# Fitting a Nanobody to a YCII-Related Domain

The surface covered by this nanobody spans several strands and a neighbouring helix of its target, a YCII-related domain-containing protein from Bacteroidota. Leucine, methionine and isoleucine side chains lie there among arginines and other polar groups.

Target sequence: MRKLKLIWDFKGPDGKKTAEHHLIHLKEYVERKDFDFIASGVEAVSENHHLAFVAVEEANMIEVRDDLRPHRGQLWTKTD

Starting nanobody: QVQLVESGGGLVQAGGSLRLSCTASGRTFSILIMAWFRQAPGKERDRVSAIELLDGSTWYHDSVKGRFTISRDNAKNTVYLQMNSLKPEDTAVYYCAASLEMTADGNTEYDYWGQGTQVTVSS

This is the structural model for those sequences.
């Protein structure tokens, strides 16, 4: 079953702080839902570009996407 | 390692219809959006329509809204472009494209491209 990374981009000098604040909201959302999320976090794309994300199973992707309106999505492929 | 093959192009009179098909093969698991682009001689390649493969959401360029319909058959890894009420200005090479990234309007980078199929609309 596919896993999806749903992404919000934050650009500019406040990008990191904004992404971190968005992640707080994502975690509050996750606590309210009856299904488990795979991962969430903040990543630096560059000095002035950070993203926040949640990773979800495909079965839950449409509900999460429609609720949270991410900017973009990609296949989640994490190697452990 | 995705191949896209278009078919269905041809010569048609203004007001007529054509249906284009694009079949994806190879490692199609990661494809999230498929789209149709077109390029007329001397012009840039423009996105005509896009479809998100997970839920079937569609996007259309304003110049084709109400005349063109994109659809999918996920079991066959195929998307279609039904083109109705064709005009001479729709004459172009039409390209199928696929992306590993999804966005609401298909405005993203496309990783795989077909060879194109010619559509010619005579007046």
């Amino acid at each position: 079953m596919r896993k999806l990374k749903l992404i919000w981009d934050f650009k500019g000098p406040d990008g990191k702080k904004t992404a971190e604040h968005h992640l707080i909201h994502l975690k509050e959302y996750v606590e309210r839902k009856d299904f488990d999320f795979i991962a969430s976090g903040v990543e630096a794309v560059s000095e002035n570009h950070h993203l926040a994300f949640v990773a979800v199973e495909e079965a839950n992707m449409i509900e999460v996407r429609d609720d949270l309106r991410p900017h973009r999505g990609q296949l989640w492929t994490k190697t452990d | 390692q995705v191949q896209l093959v278009e078919s269905g192009g041809g010569l048609v009179q203004a007001g007529g219809s054509l249906r284009l098909s694009c079949t994806a093969s190879g490692r199609t698991f990661s494809i999230l959006i498929m789209a149709w682009f077109r390029q007329a001689p001397g012009k840039e390649r423009d996105r005509v329509s896009a479809i998100e493969l997970l839920d079937g959401s569609t996007w259309y360029h304003d110049s084709v809204k109400g005349r063109f319909t994109i659809s999918r058959d996920n079991a066959k890894n195929t998307v279609y472009l039904q083109m109705n009420s064709l005009k001479p200005e729709d004459t172009a090479v039409y390209y199928c494209a696929a992306s590993l990234e999804m966005t609401a309007d298909g405005n993203t980078e496309y990783d795989y491209w077909g060879q194109g199929t010619q559509v010619t609309v005579s007046s």

All structures and outcomes here are computed expectations rather than measurements, and real binding may differ. Each variant is made from the template, the best design so far, and compared with it. Mutations always belong to the binder, which is numbered sequentially rather than by an antibody scheme.

## The three loops at the interface

The first variant combines Leu32→Phe, Asp55→Gly and Thr103→Ser. Leu32 in CDR1 rests on target Leu4 and Gln74, Asp55 in CDR2 touches target Ile62 and forms a salt bridge with Arg65, and Thr103 in CDR3 meets target Arg72. With these mutations applied, predicted binding is greatly reduced. No reliable pose emerges, so losing the salt bridge is only one possible cause.

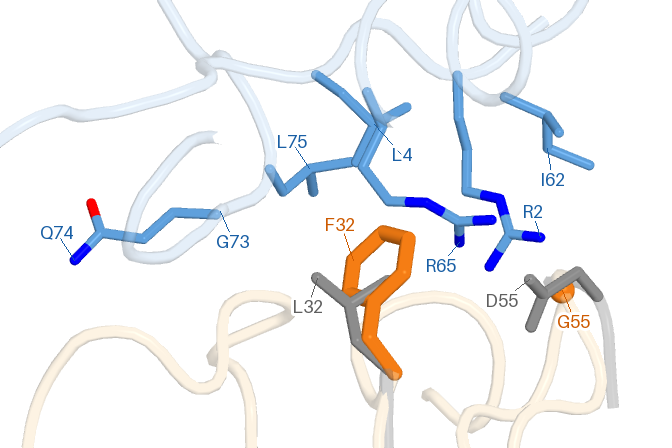
Leu32→Phe and Asp55→Gly laid onto the template's pose near target Leu4, Ile62, Arg65 and Gln74, with old side chains gray, new ones orange and target residues blue. Throughout, dashed lines are the polar contacts of just the one model drawn; the text goes by what most predictions agree on, which may be fewer bonds.

Phe29→Gln and Leu32→Tyr both alter CDR1, where Phe29 lies against target Arg2 and Leu75 and hydrogen-bonds to Arg2 through its backbone. With both in place, the binder is predicted to fall far short of the template. Its position is uncertain, and the two effects cannot be separated.

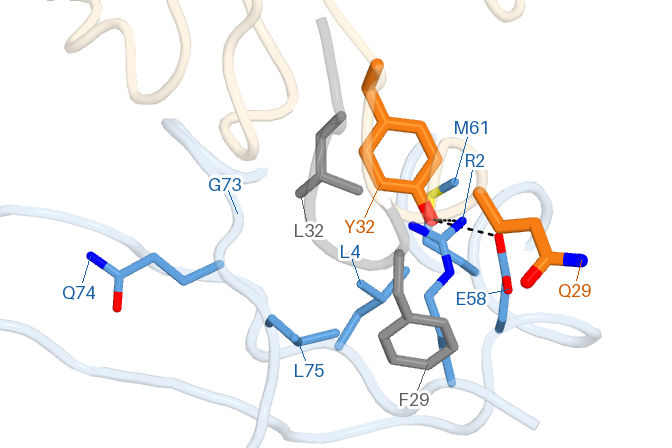
Leu32→Tyr and Phe29→Gln near target Arg2, Leu4, Gln74 and Leu75.

Phe29→Leu and Leu32→Phe revisit those sites alongside Met102→Trp. Met102 touches target Met61 and pairs backbone to backbone with Gly73. The changes leave predicted affinity about the same, and the template stays. Leu29 loses its packing, Phe32 spreads onto target Arg2 and Leu75, and Trp102 reaches target Leu6, Arg65, Pro70 and Arg72. Gains and losses may cancel.

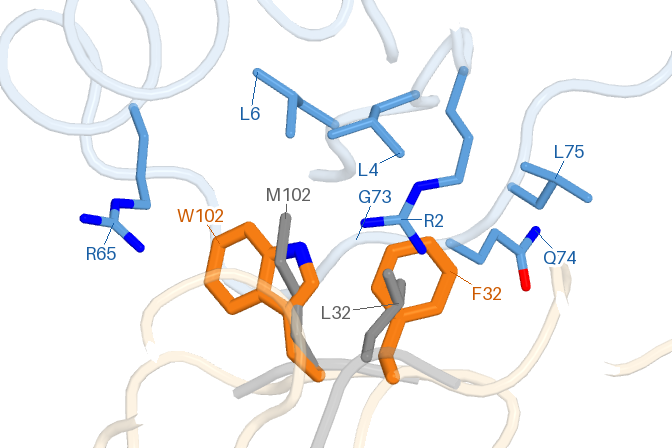
Met102→Trp and Leu32→Phe near target Leu4, Leu6, Arg65 and Gln74.

Leu32→Phe next accompanies Leu54→Arg, which replaces a leucine lying against target Leu4 and Met61. In this variant, interaction is expected to be strongly disfavoured, and no dependable pose results. Since Phe32 is tolerated in the preceding combination, suspicion falls on placing a charge against a nonpolar patch.

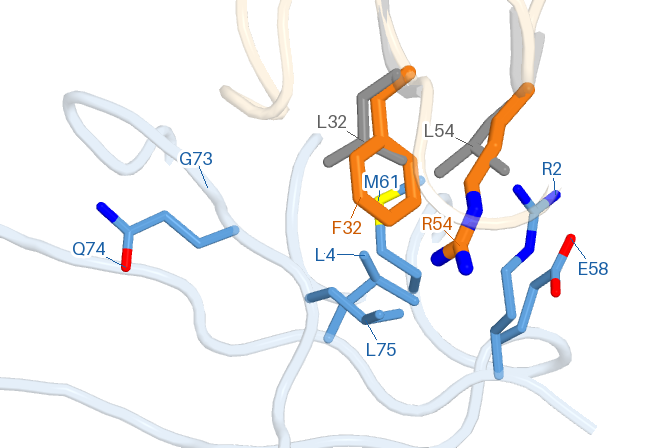
Leu32→Phe and Leu54→Arg laid onto the template's pose near target Leu4, Glu58, Met61 and Gln74.

## Between strand and helix

Ile31→Tyr changes a residue that only grazes target Arg2, while Met102→Val shortens the side chain on target Met61 and Gly73. If the binder undergoes both, its complex is predicted to form far less readily. The pose is unresolved. Valine may be too short to reach the helix, although Tyr31 could also be responsible.

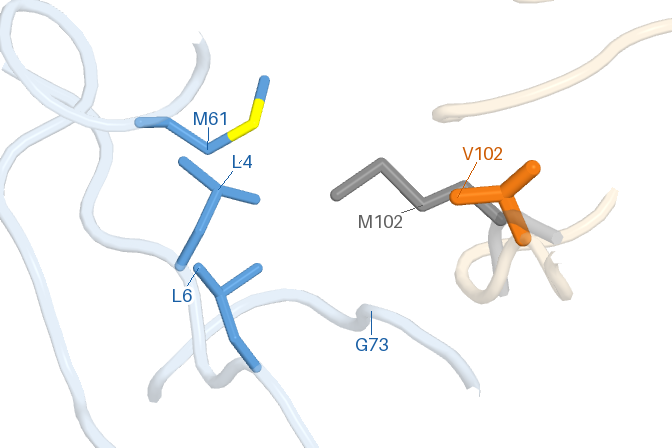
Met102→Val near target Leu4, Leu6, Met61 and Gly73.

Leu54→Phe and Met102→Phe put rings at two positions touching target Met61. Predicted affinity improves, and this variant becomes the template. Phe102 keeps target Met61 and Gly73 and adds Leu6, Arg65 and Arg72, whereas Phe54 loses target Leu4. Binder Ala104 gains a backbone bond to target His71, and binder Ile31 one to target Arg2. Fuller packing at 102 is a plausible explanation, though neither mutation is tested alone.

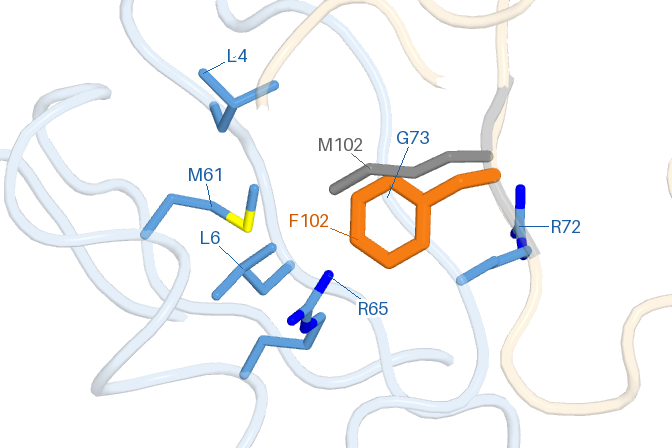
Met102→Phe among target Leu6, Met61, Arg65, Arg72 and Gly73.

## The rim of the site

Phe29→Met replaces the ring on target Arg2 and Leu75, and Leu100→Lys changes a residue that merely brushes target Gly73, Gln74 and Leu75. With the pair applied, predicted binding is enhanced, and both are carried forward. Met29 touches target Arg2 and takes over the backbone bond from binder Ile31, while binder Phe54 reaches target Glu58. Lys100 stays peripheral, where a charged side chain may suit exposure to water.

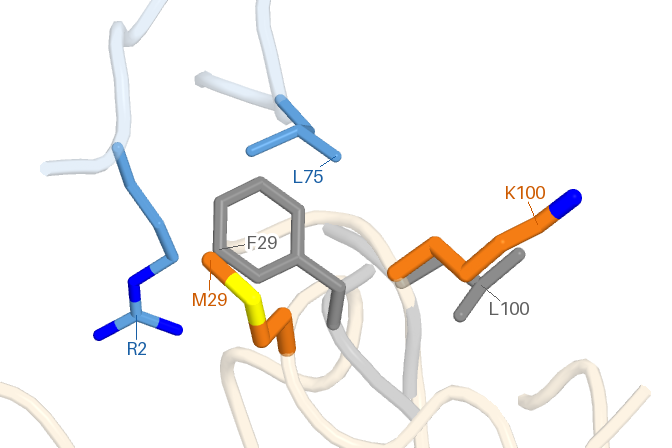
Phe29→Met and Leu100→Lys, with target Arg2 and Leu75.

Thr108→Pro alters a CDR3 residue with no lasting target contact. With proline in place, the binder is predicted to outbind the template, which it replaces. Pro108 also stays off the target, but binder Ile31 regains its backbone bond to target Arg2. Proline restricts backbone rotation and may help indirectly by steadying the loop.

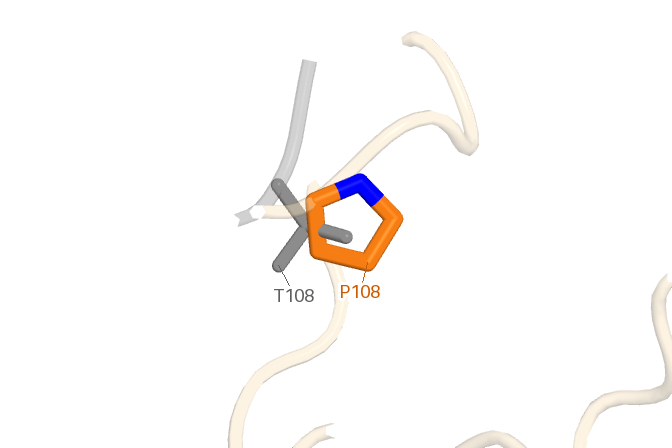
Thr108→Pro, with no target residue near enough to draw.

## CDR1 and the helix-facing CDR2

Ile31→Leu, Leu32→Tyr and Glu52→Phe come together. Ile31 bonds to target Arg2, Leu32 covers target Leu4 and Gln74, and Glu52 forms a salt bridge with target Arg65. The changes sharply decrease predicted affinity and leave no trustworthy pose. Both variants containing Tyr32 fare badly, suggesting a poor fit for its hydroxyl-bearing ring, but neither isolates it.

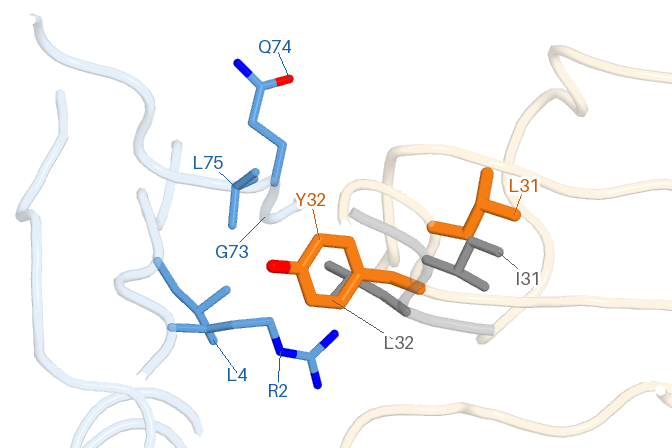
Leu32→Tyr and Ile31→Leu near target Arg2, Leu4 and Gln74.

The next variant carries Met29→Ser, Ile33→Thr and Phe54→Ile. Met29 lies on target Arg2, Ile33 has no persistent contact, and Phe54 now touches target Met61 and Ile62. Interaction is expected to be favoured, making this the new template. Ser29 keeps the backbone bond, and Ile54 adds target Leu4 to both helix contacts. Its branched shape may fit better, though the credit cannot be divided. Binder Ile31 meanwhile loses its bond to target Arg2.

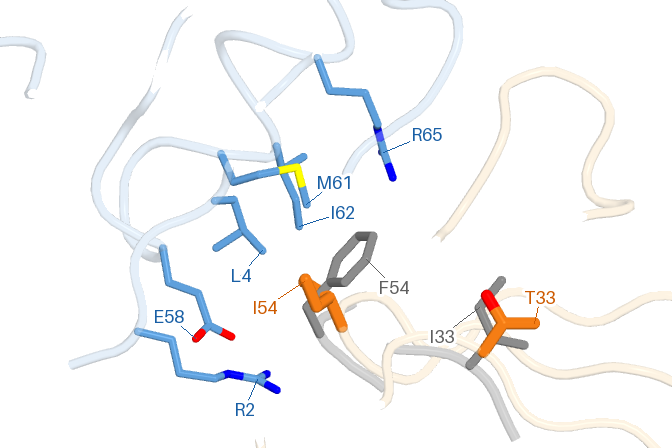
Phe54→Ile and Ile33→Thr, with target Leu4, Met61 and Ile62.

## The nonpolar centre

Phe102→Ala removes the ring lying against target Leu6, Met61, Arg65 and Gly73, and Thr103→Pro replaces the residue on target Arg72. If the binder undergoes both, the complex is predicted to form much less readily. Ala102 retains only the backbone bond to target Gly73, Pro103 makes scant contact, and binder Ala104 loses target His71. Lost packing and a distorted backbone may both contribute.

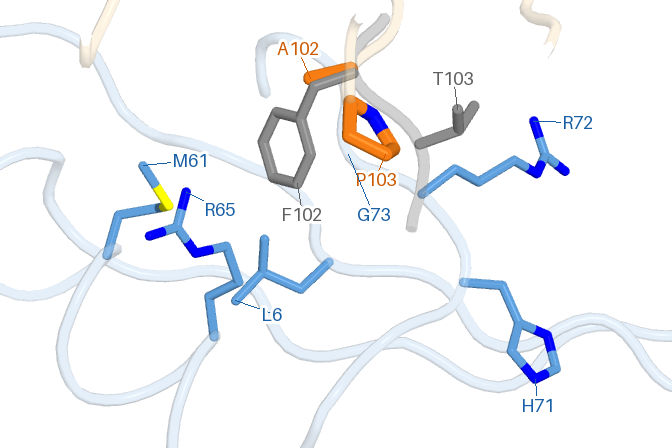
Phe102→Ala and Thr103→Pro near target Leu6, Met61, His71 and Arg72.

Glu52→Gly removes a side chain that by now has no stable target contact, while Ile54→Leu reshapes the one on target Leu4, Met61 and Ile62. Predicted affinity is about equal, and the template is retained. Leu54 trades target Ile62 for Glu58, suggesting that either aliphatic residue serves and that Glu52 is dispensable here.

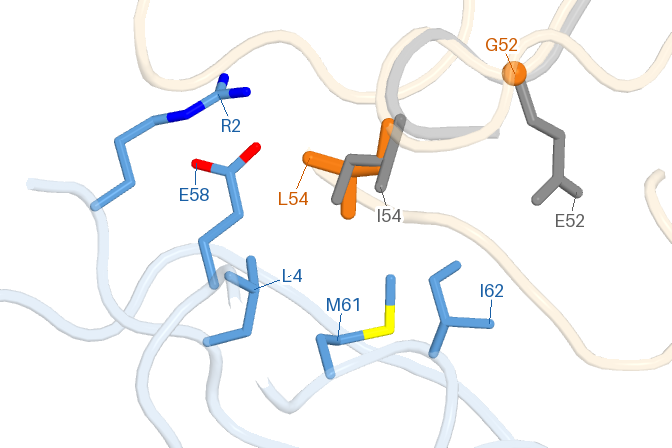
Ile54→Leu and Glu52→Gly, with target Leu4, Glu58, Met61 and Ile62.

## Backbone contacts at the edges

Ser29→Lys and Ile31→Val both sit near target Arg2, which Ser29 holds through its backbone and Ile31 hardly reaches. With these applied, predicted binding is maintained, and the template stands. Lys29 adds packing against that arginine to no evident benefit, and Val31 remains marginal.

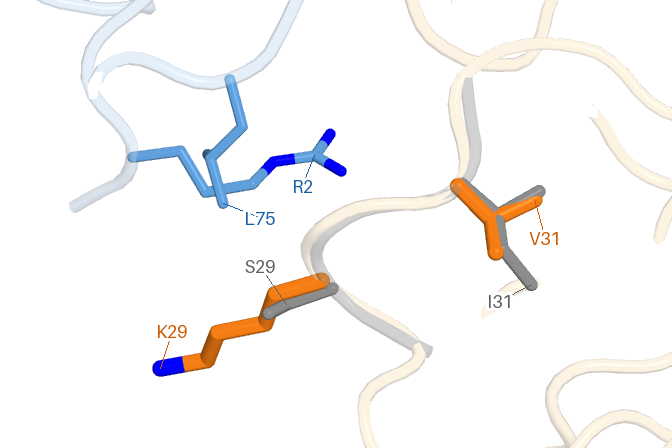
Ser29→Lys and Ile31→Val near target Arg2 and Leu75.

Ala104→Arg enlarges a residue that touches target His71 and pairs with its backbone. With arginine in place, the modelled binder appears to match the template, which is kept. Arg104 preserves those contacts, lies against target Arg69 and bonds to its backbone. Repulsion between the two positive charges may offset the gain.

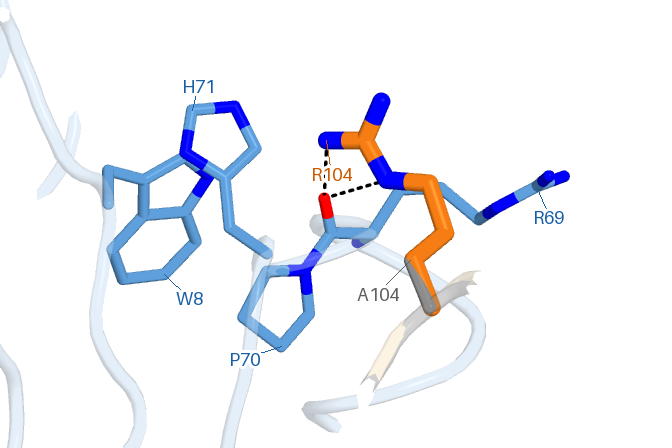
Ala104→Arg near target Trp8, Arg69, Pro70 and His71.

Ser29→His again changes the residue bonded to target Arg2. The mutation does not appreciably alter predicted affinity and is not adopted. His29 makes the same backbone bond, which probably explains why the side chain matters little.

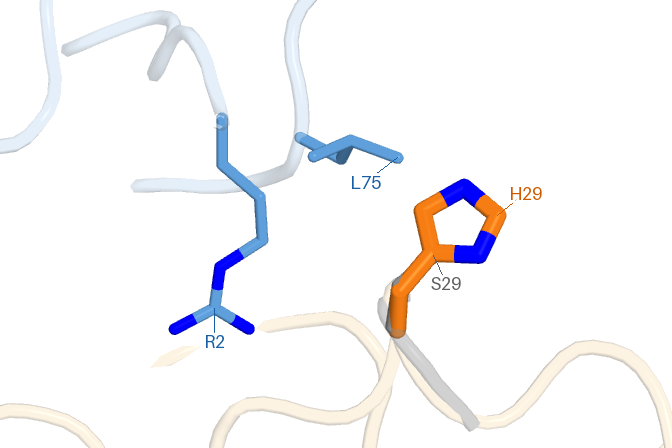
Ser29→His near target Arg2 and Leu75.

## Along the strand from His71 to Gln74 of the target

Leu32→Asn, Thr103→Asn and Ala104→Leu replace, respectively, the residues on target Leu4 and Gln74, on Arg72, and on His71. Under this variant, interaction is expected to be heavily disfavoured. Asn103 and Leu104 keep their predecessors' contacts, but Asn32 exchanges its packing for a hydrogen bond to target Arg2. Binder Ile54, Glu101 and Phe102 also lose contacts. Loss of the nonpolar side chain at 32 is the likeliest cause.

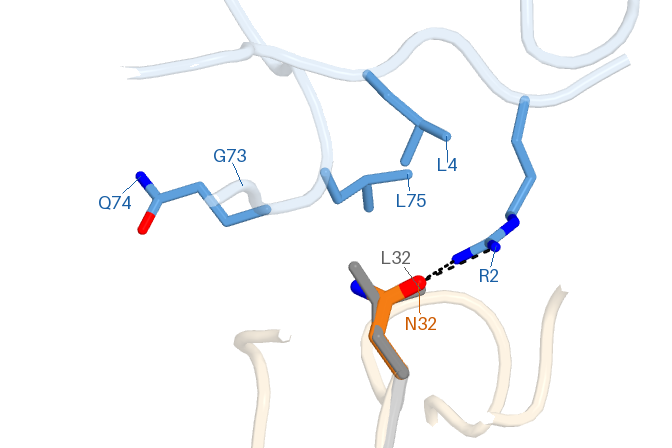
Leu32→Asn near target Arg2, Leu4 and Gln74.

Lys100→Leu restores leucine at a site that skims the strand, and Glu101→Trp replaces a carboxylate that forms a salt bridge with target Arg72 and a hydrogen bond with Gln74. If the binder undergoes both, the complex is predicted to form less readily. Trp101 lies across target Ile7, Arg72, Gly73 and Gln74, but this packing may not repay the lost polar bonds. The reversion at 100 could also contribute.

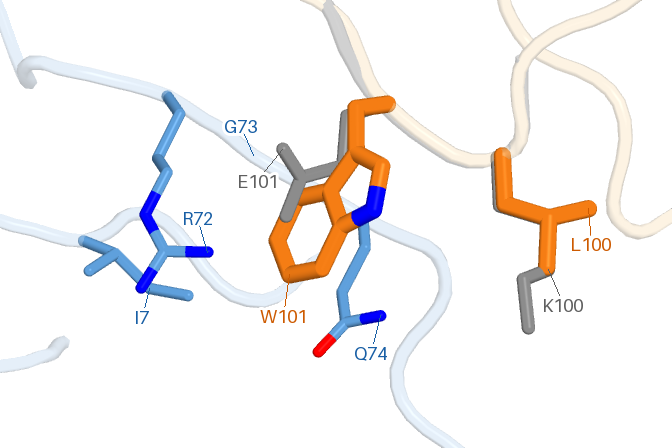
Glu101→Trp and Lys100→Leu near target Ile7, Arg72, Gly73 and Gln74.

## The whole interface

The best design carries Phe29→Ser, Ile33→Thr, Leu54→Ile, Leu100→Lys, Met102→Phe and Thr108→Pro. It is predicted to bind far better than the starting nanobody, with a confidently modelled interface.

Final nanobody: QVQLVESGGGLVQAGGSLRLSCTASGRTSSILTMAWFRQAPGKERDRVSAIELIDGSTWYHDSVKGRFTISRDNAKNTVYLQMNSLKPEDTAVYYCAASKEFTADGNPEYDYWGQGTQVTVSS

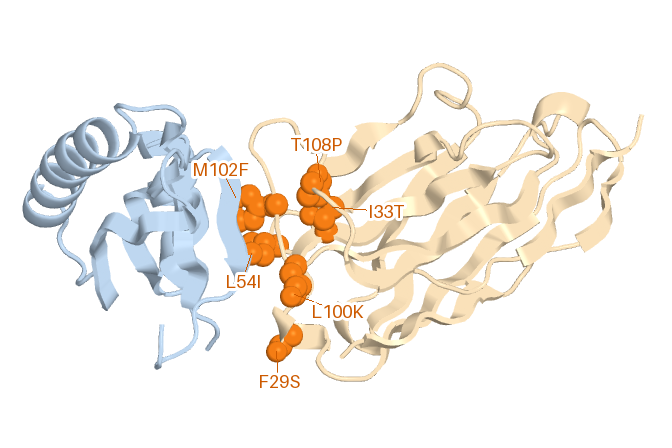
The final complex, with the target pale blue, the binder pale orange and side chains that differ from the start as orange spheres.

The predictions favour a nonpolar centre: an aromatic ring at binder position 102 against target Leu6, Met61 and Arg65, isoleucine or leucine at 54 over target Leu4 and Met61, and leucine at 32 on target Leu4 and Gln74. Around it, they favour keeping binder Asp55 and Glu101 opposite target Arg65 and Arg72, and the backbones of binder residues 102 and 104 paired with target Gly73 and His71. Proline at binder position 108 appears to help without steady contact, while positions 29 and 104 accept varied side chains.

The changes to avoid, all inferred from variants with several mutations, are a small side chain at 102, proline at 103, arginine at 54, asparagine or tyrosine at 32, and removal of the acidic groups at 55 and 101.